Side-chain substitutions in a minibinder for V-type ATP synthase subunit F

A tyrosine set on a strand among isoleucines marks the binding site on the target, V-type ATP synthase subunit F from a Clostridiales bacterium. Nonpolar side chains on neighboring helices extend this largely hydrophobic surface. The starting design, a 92-residue minibinder, laid its second helix across the site, with the first and third helices making contacts on either side.

Target sequence: MYRIGVIGDYDSICGFSALGMDIFPADDAEQAKKKLRELDNDEYGIVYVTEPLIMKMPEEYERFKSKTIPAVIAIPSTQGSGGFALEAIRNYVKQAVGSDIIFGDK

Starting binder: MLEAIKQRVKHLKEMMEKYKKPKTDEDRRILRLIKILLLALIKHLADEIKDIKKEKGDNPSDDDKKLIKEIEETIEEAFDIIDEILEILASN

Co-folded model of the target and the binder:
């Protein structure tokens, strides 16, 4: 199967190694961009990137939106916002879909 | 992209199943990490629906509608896994 990578500051990402993910510390957008391009190699199906780094490299992030793999997925950092809290995500989905999909058993 | 995410959701479910009866603080920490990854996937999938609707407006193709439905089903599956994680953590 494909591999899973995570790019970000060490403190935000080190714990994910316990889930069998390859961790790639990066302290700035240039390091993150370089690593992301190295992982564009058919081995990685998903590469998670901490949200603060994504916000500093919007053009590179946009470039990956059209690709089949890797899927580049934002994750919170240790300095992250409440945007990844369950209730925040529920509200976000409701706005995107127009209903609460958790009740979508009909 | 969607296929990789669907496969990831299934893999995260399989990992969660290994921790249905957590014994240690590390076991519970792993469950919380799985939850975070599922929330991130859900947010990304919701963005994809928003982008399709913004791009297509009133003219979605049958393929666009099918894709949106598959994305919605994947979001629902990921929320179901999160609900199960929360139940496990509340009981242990």
């Amino acid at each position: 199967m494909y591999r899973i990578g995570v790019i970000g500051d060490y403190d935000s990402i080190c714990g994910f190694s316990a889930l069998g993910m390859d961790i790639f510390p990066a302290d700035d957008a240039e390091q993150a961009k370089k690593k992301l391009r190295e992982l564009d190699n058919d081995e990685y199906g998903i590469v998670y990137v901490t949200e603060p780094l994504i916000m500093k490299m919007p053009e590179e992030y946009e470039r990956f939106k059209s690709k089949t793999i890797p899927a580049v997925i934002a994750i919170p950092s240790t300095q992250g916002s409440g945007g990844f809290a369950l209730e925040a995500i529920r509200n976000y989905v409701k706005q995107a879909v127009g209903s609460d999909i958790i009740f979508g058993d009909k | 992209m969607l296929e990789a995410i669907k496969q990831r959701v299934k893999h995260l479910k399989e990992m969660m199943e290994k921790y249905k009866k957590p014994k240690t603080d590390e076991d519970r920490r792993i469950l919380r990490l799985i939850k975070i990854l599922l929330l991130a996937l859900i947010k990304h999938l919701a963005d994809e629906i928003k982008d399709i609707k913004k791009e297509k407006g009133d003219n979605p193709s049958d393929d666009d509608k099918k894709l949106i439905k598959e994305i919605e089903e994947t979001i629902e599956e990921a929320f179901d896994i999160i609900d199960e994680i929360l139940e496990i953590l509340a009981s242990n």

All structures and changes in binding described here were computed, and none was checked by measurement. Each trial made one substitution in the incumbent, the best design up to that point.

Trial 1. K50F replaced a lysine in binder helix 2 that rested against target Ala96. The variant was predicted to preserve affinity, and the starting design remained the incumbent. Phenylalanine reached target Tyr92 and Gln95 as well as Ala96, but the wider contact brought no evident benefit.

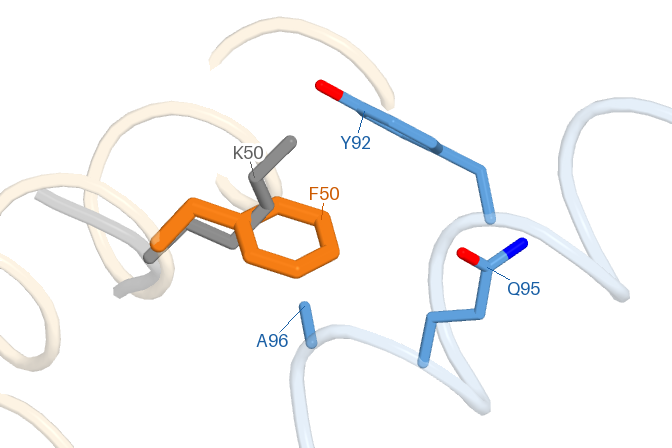
K50F near target Tyr92, Gln95 and Ala96, with the old side chain gray, the new one orange and target residues blue. Each close-up shows one of several predicted models, with close polar atoms joined by dashes; a bond that most other predictions lack is treated as absent in the text.

Trial 2. A40V enlarged a helix 2 alanine lying against target Ile75 and Phe84. Here predicted binding got far worse, and the substitution was dropped. Valine kept both contacts and added target Tyr48, but binder Ala4, Ile5 and Leu41 each lost a contact. A branched side chain probably needed more room than was available and displaced the binder.

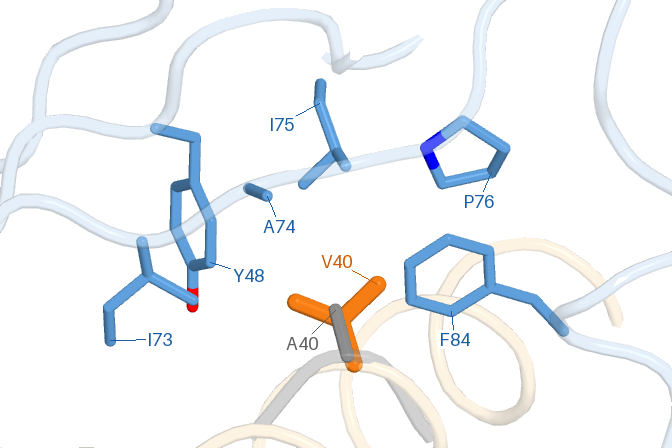
A40V among target Tyr48, Ile75 and Phe84.

Trial 3. L39R put a charge in place of a helix 2 leucine packed against target Leu86 and Ile89. Modelled engagement of the target waned, so leucine stayed. Arginine hydrogen-bonded to the backbone of target Phe84 but gave up both nonpolar contacts. The hydrogen bond from binder Arg8 to target Tyr48 and the salt bridge from binder Lys43 to target Glu51 also disappeared. The new polar bond seemingly could not repay the lost hydrophobic packing.

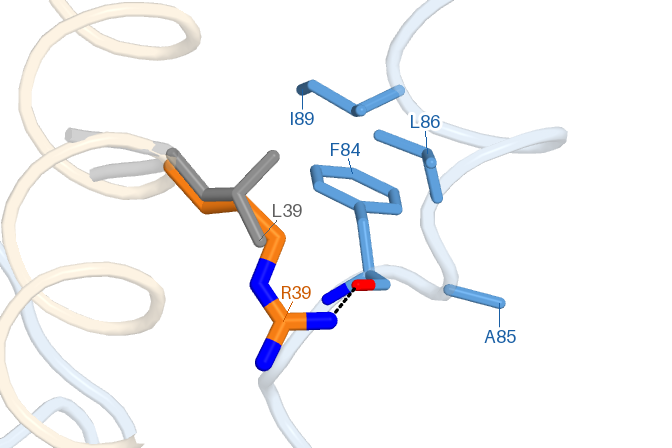
L39R beside target Phe84, Leu86 and Ile89.

Trial 4. D47E lengthened a helix 2 aspartate that touched and hydrogen-bonded to target Tyr92. The variant was expected to bind about as well, leaving the incumbent in place. Glutamate still lay against Tyr92 but bonded to target Tyr61 instead, apparently an even trade between tyrosines.

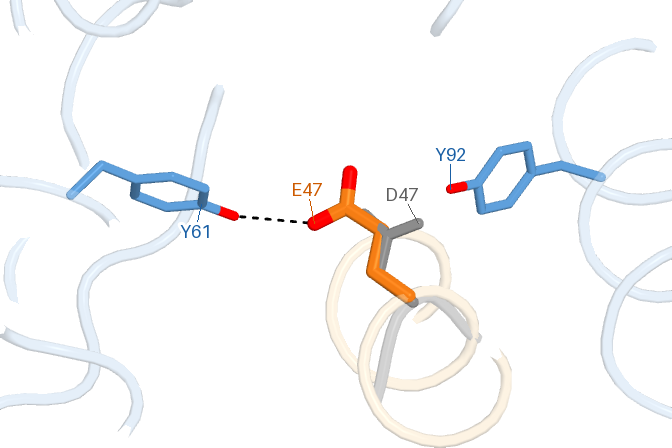
D47E with target Tyr61 and Tyr92.

Trial 5. A4I enlarged a helix 1 alanine whose only partner was target Gly45. The substitution was predicted to enhance affinity, and this variant became the incumbent. Isoleucine packed against target Tyr2, Gly45, Ile46 and Ile69, with a backbone hydrogen bond to Tyr2. It probably covered nonpolar surface beyond the reach of alanine, outweighing contacts lost by binder Met1, Ile5 and Leu41.

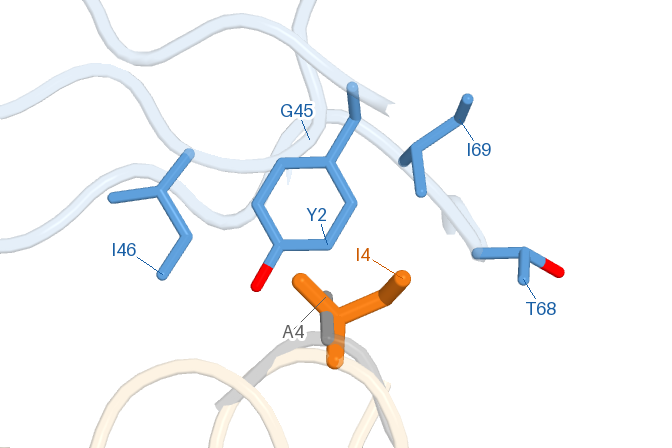
A4I among target Tyr2, Gly45, Ile46 and Ile69.

Trial 6. K43R exchanged the helix 2 lysine that formed a salt bridge with target Glu51 and lay along target Phe84, Ile89 and Tyr92. Computed binding stayed about where it was, and lysine was retained. Arginine lost Phe84 but kept the other partners, suggesting that either long, positive side chain suited the position.

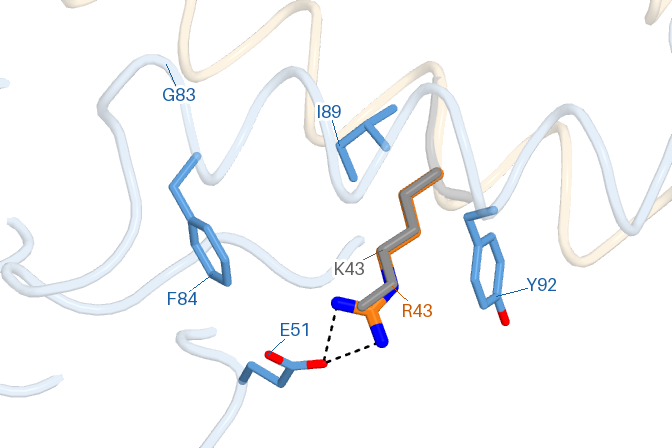
K43R near target Glu51, Phe84, Ile89 and Tyr92.

Trial 7. I42L moved the branch point of a helix 2 side chain in contact with target Ile89. Predicted engagement persisted essentially unchanged, as did the incumbent. Leucine met the same residue, so the exact shape of the aliphatic group appeared to matter little here.

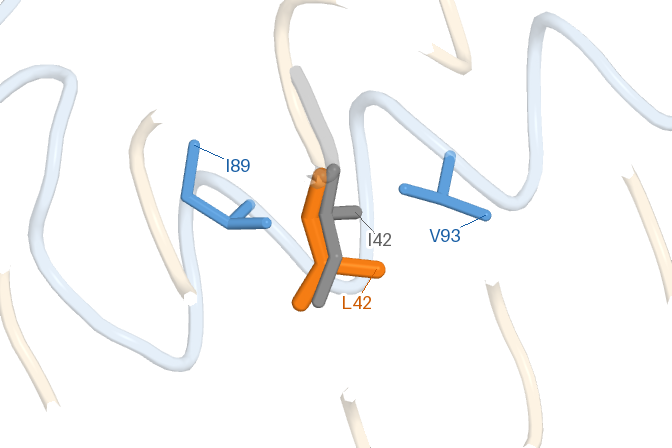
I42L beside target Ile89 and Val93.

Trial 8. K43E reversed the charge of the binder lysine paired with target Glu51. The variant was predicted to bind far worse and was discarded. Glutamate still touched target Ile89 and Tyr92, but brought a negative charge close to Glu51. The binder also lost its Arg8 hydrogen bond to target Tyr48 and its Asp51 salt bridge to target Lys65. Since arginine had been tolerated, repulsion was the likely cause.

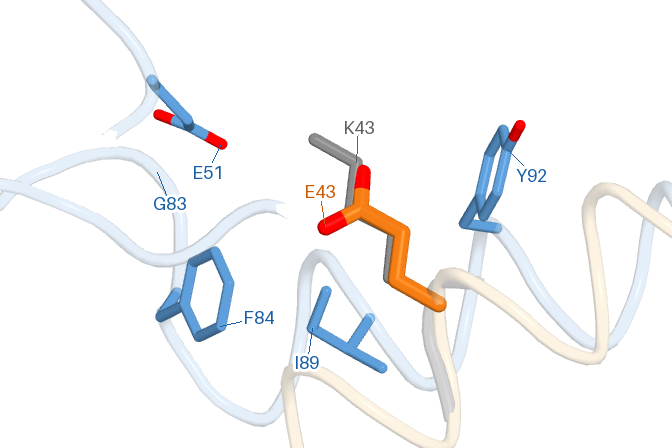
K43E near target Glu51, Ile89 and Tyr92.

Trial 9. A46L enlarged a helix 2 alanine facing target Tyr92 and Val93. The change was computed to be roughly neutral for affinity and was not adopted. Leucine added target Ala96, while in binder helix 3, Ile75 lost target Val93 and Phe79 lost target Arg90. The gains and losses may have cancelled.

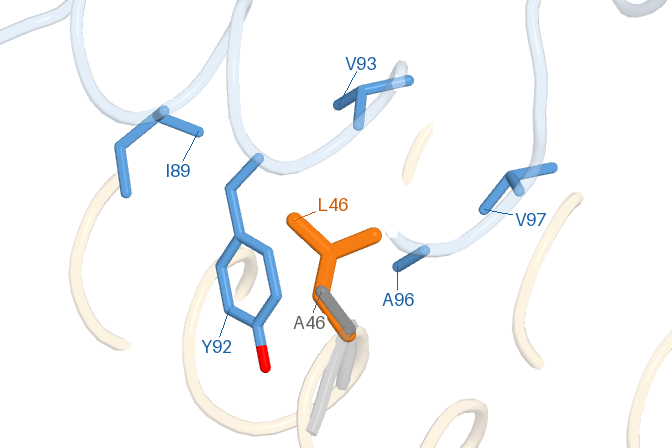
A46L against target Tyr92, Val93 and Ala96.

Trial 10. R8Q shortened and neutralized a helix 1 arginine that packed against target Ile4 and Ile46 and hydrogen-bonded to target Tyr48. Predicted binding got better, and Q8 joined the A4I substitution in the new incumbent. Glutamine kept the Ile46 contact and the hydrogen bond, and binder Leu41 regained Tyr48. A neutral amide may have been less costly to bury in these nonpolar surroundings. The gain came even though binder Lys43 lost its salt bridge to target Glu51.

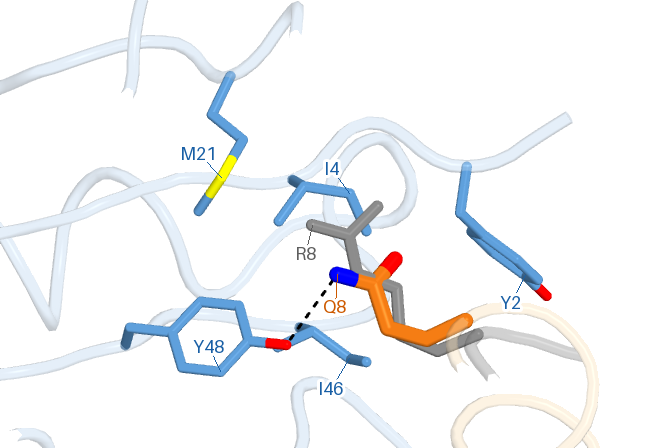
R8Q with target Ile4, Ile46 and Tyr48.

Trial 11. I68A trimmed a helix 3 isoleucine that had no lasting contact with the target. Modelled engagement held about level, and isoleucine was kept. Alanine found no stable partner either, consistent with a position contributing little to the interface.

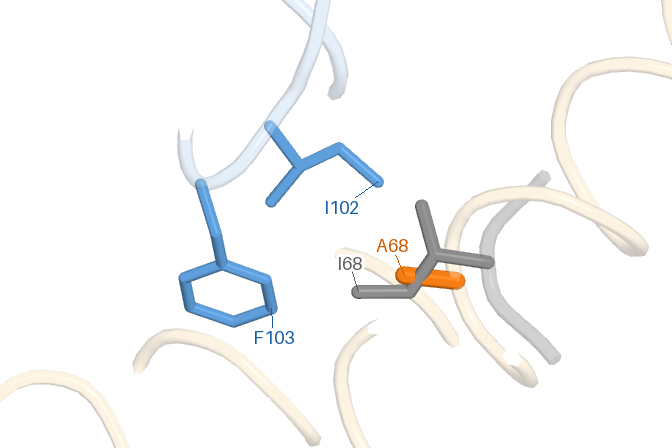
I68A with target Ile102 and Phe103.

Trial 12. R29Q neutralized a helix 2 arginine that only grazed target Gly15. The variant was expected to bind about as well as the incumbent, which stood. Glutamine made no persistent contact, and there had probably been little to lose at this edge of the site.

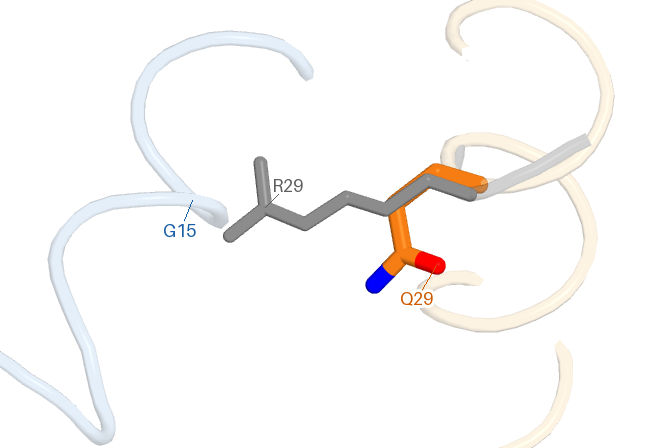
R29Q near target Gly15.

Trial 13. L41F introduced a ring in place of the helix 2 leucine resting on target Tyr48. It was predicted to lower affinity sharply and was rejected. Phenylalanine touched target Ile46 and Ile73 as well as Tyr48, but the hydrogen bond from binder Gln8 to Tyr48 broke. The ring likely crowded this region, and the return of binder Lys43's salt bridge did not compensate.

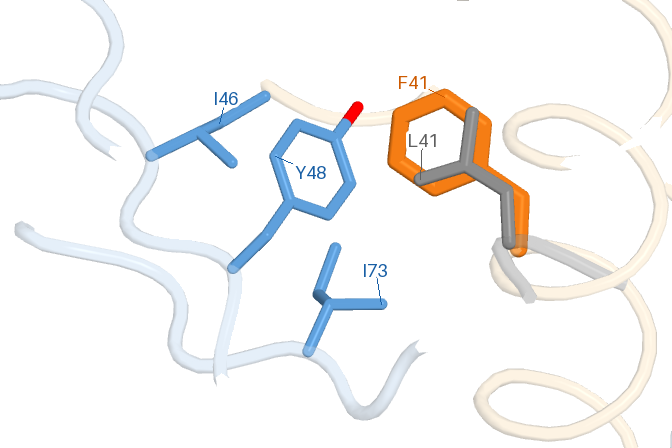
L41F among target Ile46, Tyr48 and Ile73.

Trial 14. A46P replaced the binder alanine facing target Tyr92 and Val93. Computed binding got much worse, so alanine remained. Proline kept both partners, but binder Ile5, Ala40 and Lys43 lost their packing on target Ile73, Ile75 and Tyr92, respectively. The larger leucine had been tolerated, which pointed to a backbone effect: proline lacks the amide hydrogen needed for helical hydrogen bonding and probably distorted helix 2.

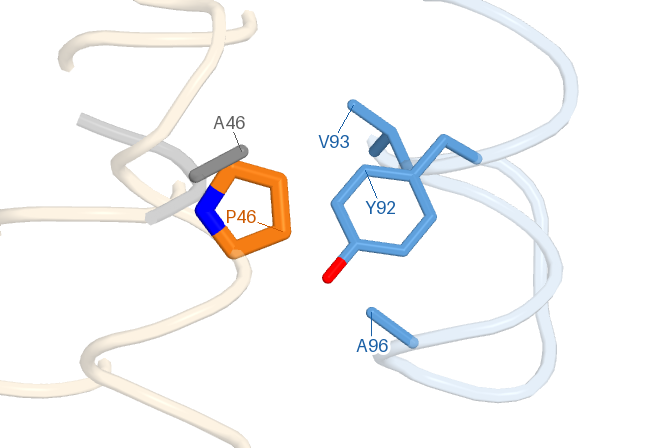
A46P against target Tyr92, Val93 and Ala96.

Trial 15. H44F exchanged a helix 2 histidine lying on target Ile73 for a nonpolar ring. Predicted engagement was largely unaltered, and histidine stayed. Phenylalanine packed on the same isoleucine, suggesting that either flat ring could cover it.

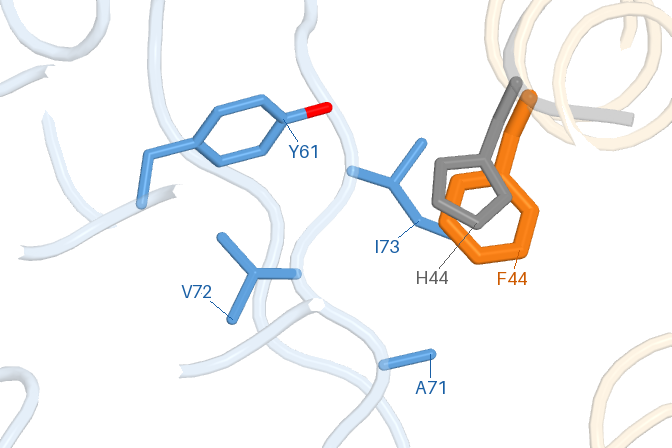
H44F near target Tyr61, Ala71 and Ile73.

Trial 16. I4L altered the helix 1 isoleucine packed against target Tyr2, Gly45, Ile46 and Ile69. The variant was predicted to bind worse and was set aside. Leucine kept the other partners but missed Ile46, as alanine had. Branching close to the backbone probably allowed isoleucine to reach it.

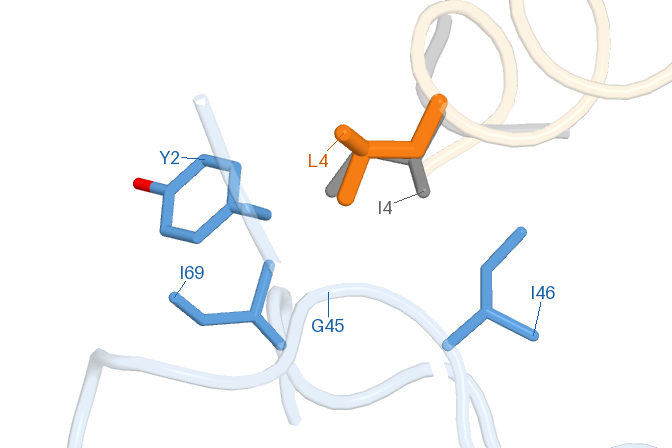
I4L among target Tyr2, Gly45, Ile46 and Ile69.

The best design overall was A4I/R8Q. It was predicted to bind far better than the starting design, with a confidently modelled interface.

Final binder: MLEIIKQQVKHLKEMMEKYKKPKTDEDRRILRLIKILLLALIKHLADEIKDIKKEKGDNPSDDDKKLIKEIEETIEEAFDIIDEILEILASN

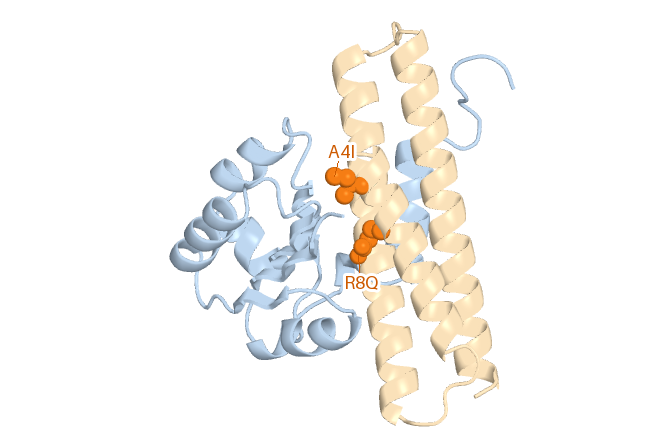
The final complex, with the target pale blue, the binder pale orange and the substituted side chains as orange spheres.

The predictions favored a closely fitted, mostly nonpolar interface, and both gains came in binder helix 1. Position 4 did best with isoleucine, covering target Tyr2, Gly45, Ile46 and Ile69. Position 8 did best with a neutral glutamine bonded to target Tyr48, a hydrogen bond whose loss accompanied several setbacks.

Binder helix 2 carried the center of the interface. There the models preferred leucine at 39 against target Leu86 and Ile89, a small alanine at 40 against target Ile75, and leucine at 41 against target Tyr48. Lysine or arginine suited position 43, although its salt bridge was not essential. Positions 42, 44, 46, 47 and 50 accepted some alternatives without gain. In helix 3, binder Phe79 on target Leu86 and Val93, and binder Asp83 paired with target Arg90, completed the modelled interface but were not tested.

The changes to avoid, according to the predictions, were extra bulk at binder positions 40 and 41, arginine at 39, a negative charge at 43 near target Glu51, and proline within helix 2. Reaching more target residues appeared to help only where the larger side chain had room to fit.